Single-residue changes in a minibinder against a Pyricularia cyanovirin-N domain-containing protein

The target is a cyanovirin-N domain-containing protein from Pyricularia, possibly one domain of it: MFPPVLKLAALALLLPIVNAEGGFTKTCFLGGASLDDKKYLGTTCTNEKYEIYGYDYSTLNLDWCLTNNGGRLAFAPDGKFSGSCHECKLDKDSEKGRFNCRCSDGSGDLKDESHVELDDIVFNRNGAMGCYDRVANKTRCRTCKEPRF

The starting binder has 67 residues: NKTKEILIEDLKILEKELEKLRDAVENTGDLEKAAKTVMDIHMLLIMMILEIENEIEEMKRTGRKPQ

A model of the two together, with the target as the first chain:
């Protein structure tokens, strides 16, 4: 009796970590992703309808996921990195979605390039990308304005 | 037009994904990478058809003819 309860408790502790910490490159199309206005990450991800055309397009605002920590990119909820980071690039050929910017420090000096691996924080939830408590809106297509139902 | 530019870029991406698939099958035998690449190609094709359908509907709404 007690060993199964302990194993369930350990599994429950692992579930929030897995859900909160990314993995989007396994089920989303990094190689076809877009980066608009340095912060809007857009691509297609698998959803729970997985049988035929079980994919959704979503656009994630990376200001929800990233901050500028003294001139360096870092993960933080609602960190609004884009206000002080520039020359931002997504390496669509990387394994984990390497994202690079040059960010200003507190004095306004633009520091050397820093990076994060977006796969460490961006997840796929039923076809929509997200980070922390934020989940992107879905649209029918990349240029469509209407939400996908 | 914007849709044409998007689709031209999609064709370049498709060529790149096909080369990745060829390499995974012919050279490395990495079947997990091959399966992911096929899934990525499938996602790309769906993105393309939805973009084309949206442009066709926009042309009908604005009275423009297909190019």
């Amino acid at each position: 009796m007690f060993p199964p309860v302990l194993k369930l408790a350990a599994l429950a502790l692992l579930l929030p970590i897995v859900n909160a910490e990314g993995g989007f490159t396994k089920t989303c199309f990094l190689g076809g992703a877009s980066l608009d206005d340095k912060k809007y990450l857009g691509t297609t991800c698998t959803n729970e309808k997985y049988e035929i055309y079980g994919y959704d397009y979503s656009t994630l605002n990376l200001d929800w996921c990233l901050t500028n920590n003294g001139g360096r990119l870092a993960f933080a909820p609602d960190g609004k990195f884009s206000g002080s980071c520039h020359e931002c690039k997504l390496d669509k050929d990387s394994e984990k979605g390497r994202f690079n910017c040059r960010c200003s420090d507190g004095s306004g000096d633009l520091k050397d390039e820093s990076h994060v691996e977006l796969d460490d924080i961006v997840f796929n939830r039923n076809g929509a990308m997200g980070c922390y408590d934020r989940v992107a809106n879905k649209t029918r297509c990349r240029t469509c304005k209407e939400p996908r139902f | 037009n914007k849709t044409k530019e998007i689709l031209i870029e999609d064709l370049k991406i498709l060529e790149k994904e096909l080369e990745k698939l060829r390499d995974a099958v012919e050279n490395t035998g990495d079947l997990e990478k091959a399966a992911k690449t096929v899934m990525d190609i499938h996602m790309l094709l769906i993105m393309m058809i939805l973009e084309i359908e949206n442009e066709i509907e926009e042309m009908k709404r604005t009275g423009r003819k297909p190019q």

All structures and outcomes below reflect a computer model's view of the interface, not laboratory measurement.

With E51S, the predicted affinity of the binder for the target stays about where it was. In the binder's second helix, E51 forms a salt bridge with target R142 and both hydrogen-bonds to and rests against target T143. Serine keeps a hydrogen bond to R142, while binder M47 gains contact with target F29. A small polar residue appears able to stand in for the charge.

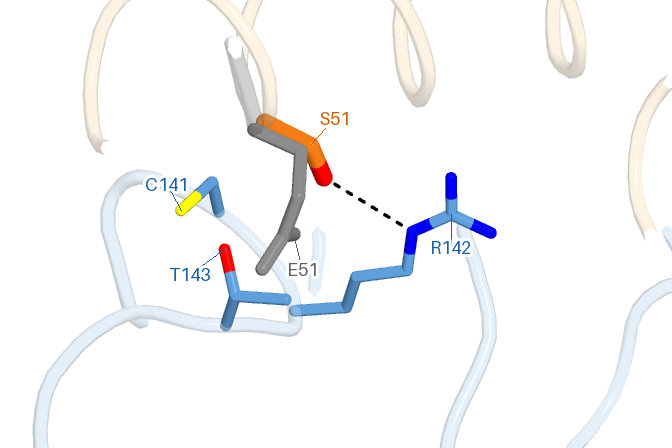
E51S beside target C141, R142 and T143, with the old side chain in gray, the new one in orange and target residues in blue. Throughout, dashed lines are the polar contacts of just the one model drawn; the discussion ignores those that don't recur across predictions.

The change M47N is predicted to loosen the binder's hold greatly. M47, in the second helix, lies against target T44 and R142. With asparagine, the model cannot place the binder reliably, so the new contacts are uncertain. A short polar amide is probably a poor substitute for a long nonpolar side chain here.

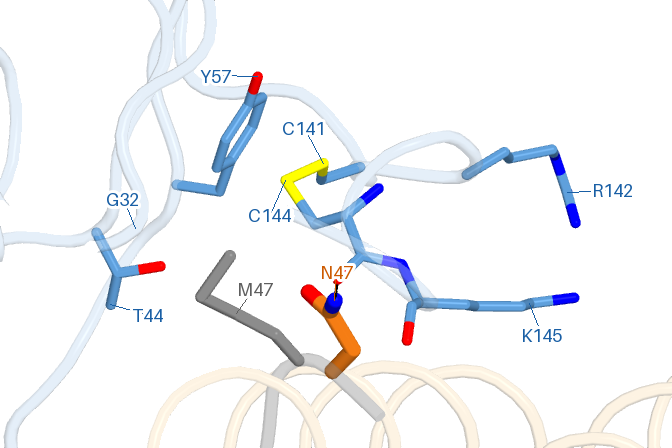
M47N with target T44, Y57, C141 and R142.

For K2T, modelled binding holds roughly steady against the parent sequence, meaning the best design so far. K2, at the start of the first helix, only grazes target T143, and threonine has no consistent partner. Binder H42 loses contact with target Y53, apparently at little cost.

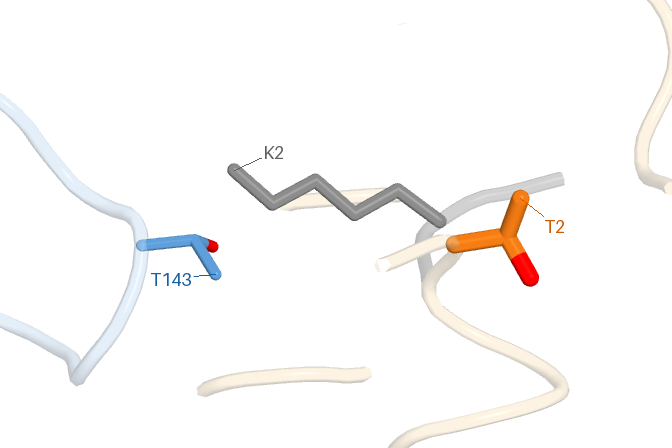
K2T near target T143.

M39E is predicted to enhance affinity, and this variant becomes the parent sequence. M39, in the second helix, brushes target K26, T27, T46, Y50 and Y55, whereas glutamate brushes only T46 and Y55. Elsewhere, binder M47 and E51 come to rest against target C141, and E51 gains a hydrogen bond to the backbone of target R142. The benefit may lie in this altered seating, since the glutamate's own contacts do not explain it.

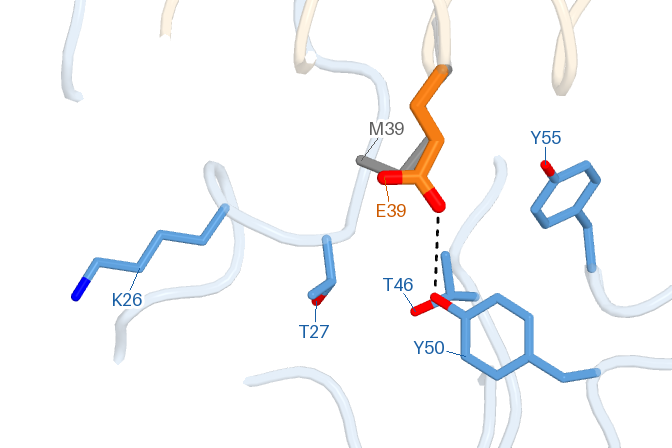
M39E with target K26, T27, T46, Y50 and Y55.

With E51F, the computed association seems to deteriorate. Phenylalanine hardly reaches target R142 and gives up the glutamate's salt bridge, backbone hydrogen bond and contact with target C141. Binder M47 also loses target T44 and C141, and binder L50 loses target R140, suggesting that the ring disturbs the neighboring packing.

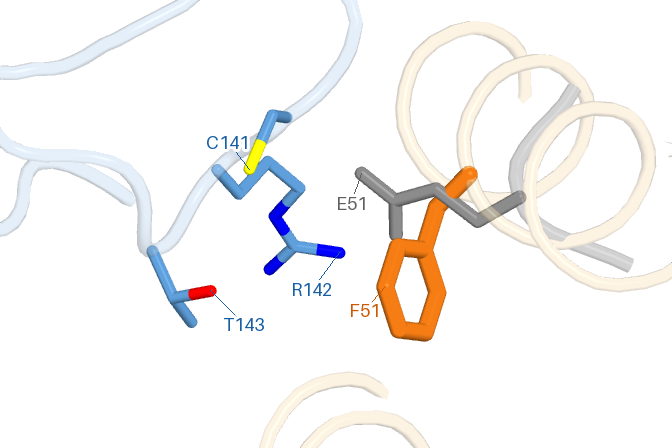
E51F beside target C141, R142 and T143.

With E51Y, predicted affinity falls steeply. Tyrosine lies against target R142 but reproduces none of the glutamate's polar bonds. New contacts appear, including a salt bridge from binder E57 to target R140, but binder K36 loses its hydrogen bonds to the backbone of target T25 and C28 and its contact with target K26. The bulky ring may shift the helix enough to release its other end.

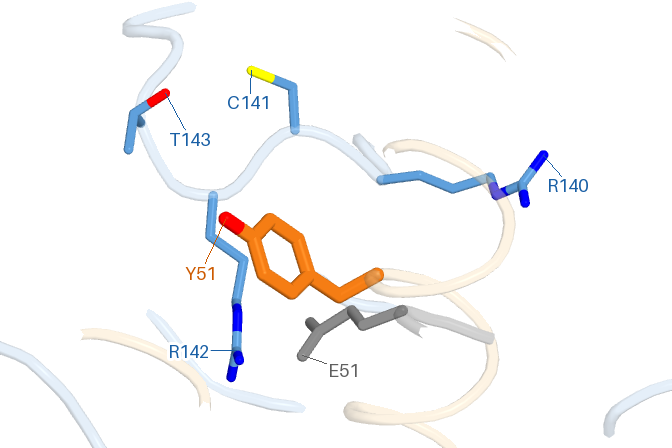
E51Y with target R140, C141, R142 and T143.

The change E53M loosens the modelled hold on the target. Binder E53, in the second helix, makes only glancing contact with target Y53, and methionine makes no lasting contact. So small a difference leaves the decline unexplained.

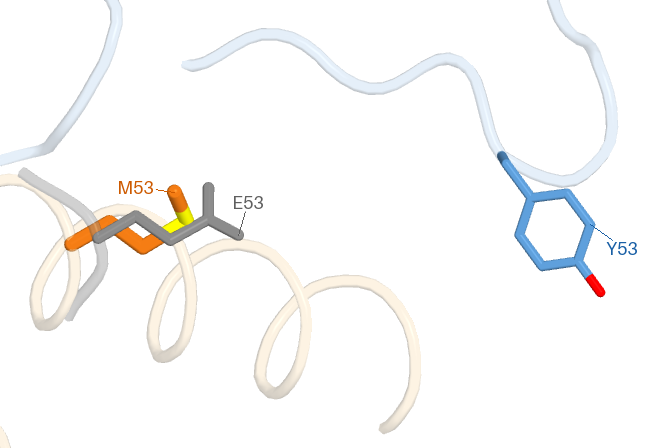
Binder change E53M near target Y53.

For D40T, predicted binding deteriorates relative to the parent sequence. Both side chains at this second-helix position sit against target F29. However, binder E17 loses F29, and binder K36 loses target K26 and its hydrogen bond to the backbone of target T25. Threonine branches close to the backbone and may fit less well one helical turn from K36.

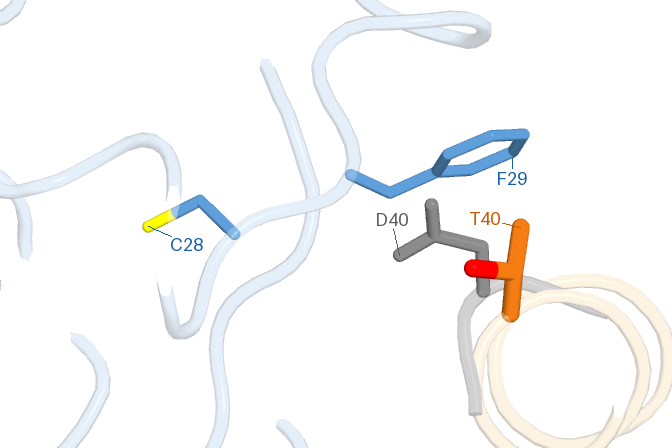
D40T beside target C28 and F29.

I13F is predicted to reduce affinity sharply. From the first helix, I13 meets target F29 and G32, while phenylalanine meets F29 and G31. Binder M47 gains F29 but loses target C141, binder E17 loses F29, and binder K36 loses target K26. The larger ring probably crowds this loop and displaces the residues gathered around it.

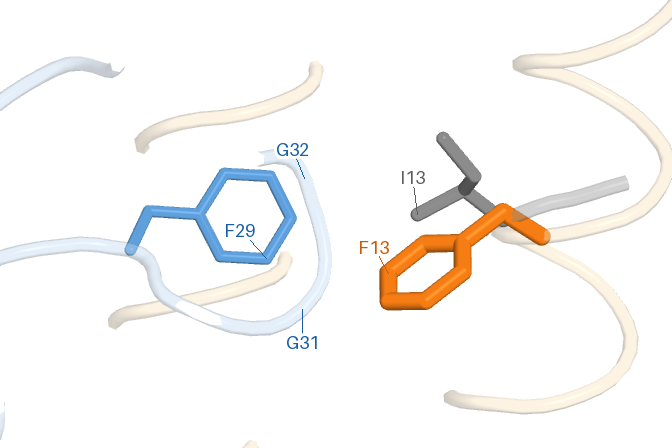
I13F against target F29, G31 and G32.

With D10Q, the computed association seems to hold. D10, in the first helix, forms a salt bridge with target R142, and glutamine finds no regular partner. The bridge from binder E51 to R142 also disappears, while binder N54 gains a hydrogen bond to target T143. Charge pairing with R142 therefore looks dispensable, or at least replaceable.

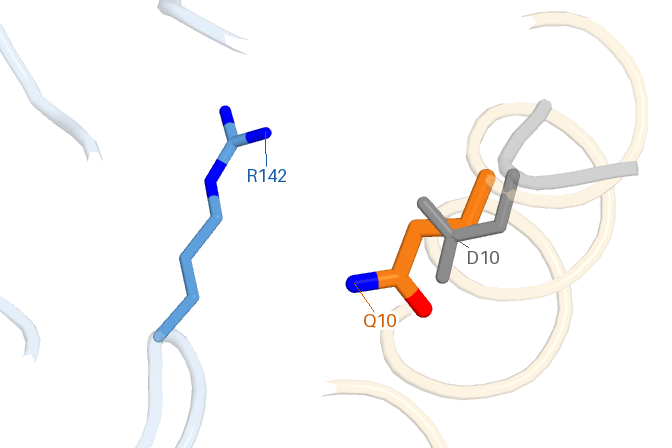
D10Q near target R142.

With E57Y, predicted affinity is essentially unchanged. E57, late in the second helix, has no persistent contact with the target. Tyrosine reaches target R148, but this peripheral contact seems to add little.

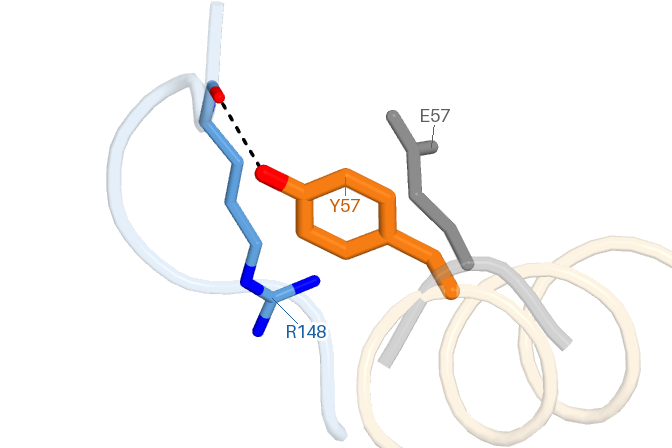
E57Y near target R148.

The change I46V tightens the modelled hold, and this variant, which retains M39E, becomes the parent sequence. Like isoleucine, valine at this second-helix position nestles against target Y53 and Y55, although binder E51 loses its hydrogen bond to the backbone of target R142. Being one carbon smaller, valine may fit the tyrosines more comfortably, but the contacts alone do not account for the gain.

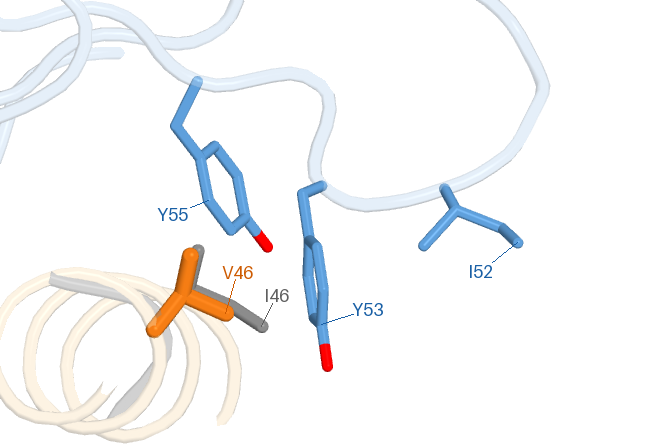
I46V against target I52, Y53 and Y55.

For E51H, predicted binding is weaker than in the parent sequence. Histidine touches target T143 in place of the glutamate's contact with target C141 and salt bridge with target R142, and binder M47 loses target Y57. Since serine is tolerated in the starting design while phenylalanine, tyrosine and histidine all fare worse than their parents, ring bulk is a likelier cause than lost charge alone.

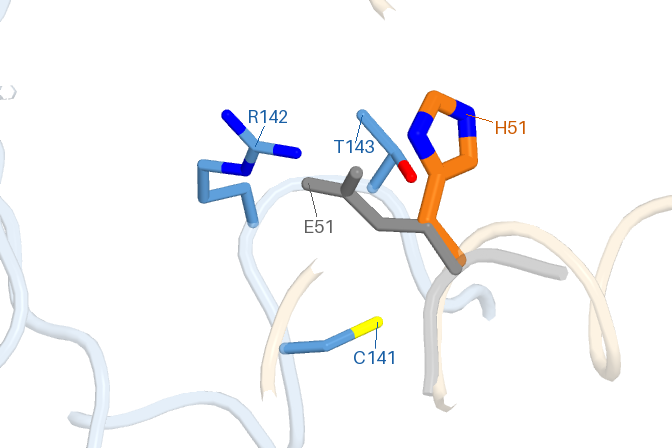
E51H beside target C141, R142 and T143.

R61D is predicted to be about neutral for affinity. Neither residue at this position, late in the second helix, engages the target consistently, which probably explains why reversing the charge matters so little.

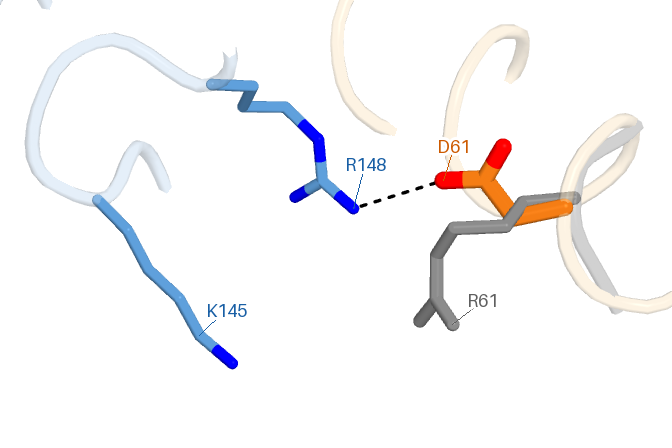
R61D with target K145 and R148.

With D40E, the computed association seems to weaken. Glutamate keeps both the charge and the contact with target F29, yet binder K36 loses its hydrogen bond to the backbone of target C28, and binder M43 loses contact with C28. The extra methylene may hold the helix away from this loop.

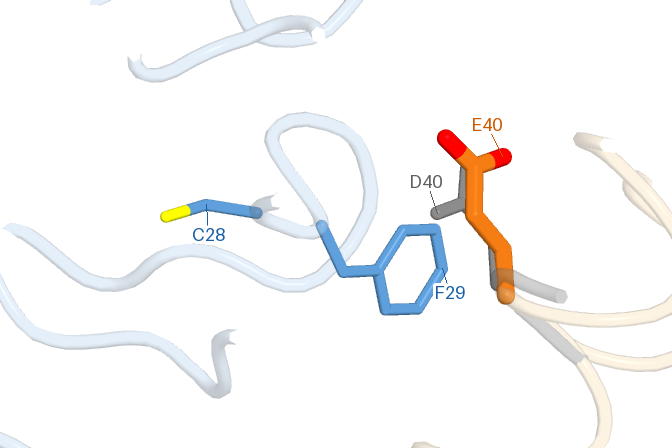
D40E beside target C28 and F29.

With I6D, predicted affinity stays much the same. I6, in the first helix, skims target R142 and T143, and aspartate makes no stable contact. Binder K20 gains a salt bridge with target D93, while binder K2 approaches the like-charged target R142 and binder M47 loses target Y57. These shifts may be minor or may cancel.

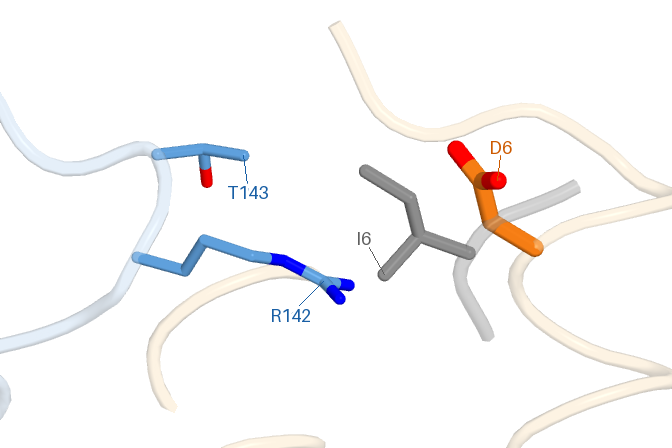
I6D near target R142 and T143.

The change D40P is predicted to loosen the hold severely. Proline still touches target F29, but binder K36 loses target K26 and its hydrogen bonds to the backbone of target T25 and C28. Proline lacks a backbone amide hydrogen and probably distorts the helix. Every replacement tried for D40 keeps F29 yet disturbs K36, suggesting that aspartate helps to position this stretch.

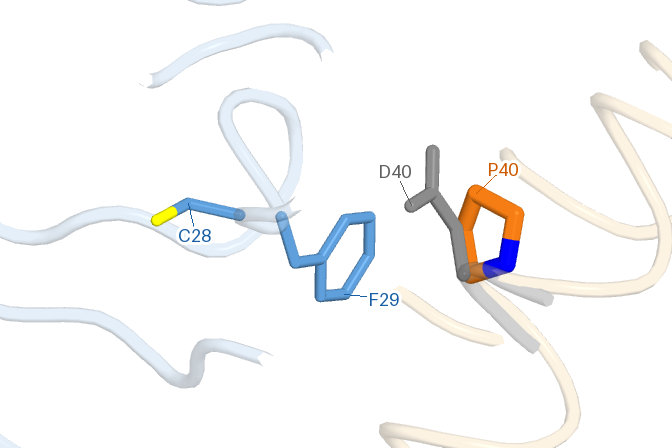
D40P beside target C28 and F29.

The best design overall carries M39E and I46V, has a confidently modelled interface and is predicted to bind far better than the starting design: NKTKEILIEDLKILEKELEKLRDAVENTGDLEKAAKTVEDIHMLLVMMILEIENEIEEMKRTGRKPQ

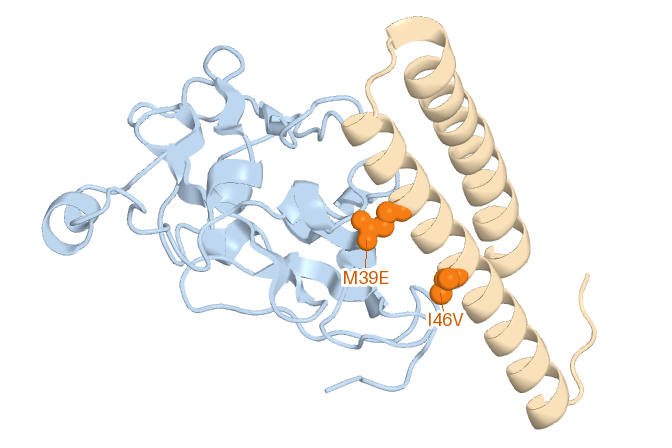
The final complex, with the target in pale blue, the binder in pale orange and the side chains changed by M39E and I46V as orange spheres.

Against this target, the predictions favor a helix with a nonpolar face spanning target F29, the tyrosines Y53 and Y55, and the loop around C141. Binder I13, E17, D40, M43 and L44 surround F29, with isoleucine preferred to phenylalanine at 13 and aspartate preferred to threonine, glutamate or proline at 40. Binder 46 favors the small, branched valine against the tyrosines, and binder 47 favors the long, nonpolar methionine against target T44, Y57 and C141. Binder 39 does better with glutamate than methionine, and binder 51 suits glutamate or, in the starting design, serine.

Binder K36 bonds to the backbone of target T25 and C28, and its contacts erode in several variants predicted to be weaker. It is not varied directly, nor are binder K16, H42, L50 and N54, which meet target D93, Y55, R140 and T143, respectively. Binder positions 2, 6, 10, 57 and 61 tolerate the changes tried, while E53 is better kept than replaced with methionine. Above all, the predictions argue against aromatic rings at binder 13 and 51, a short polar residue at 47 and proline at 40.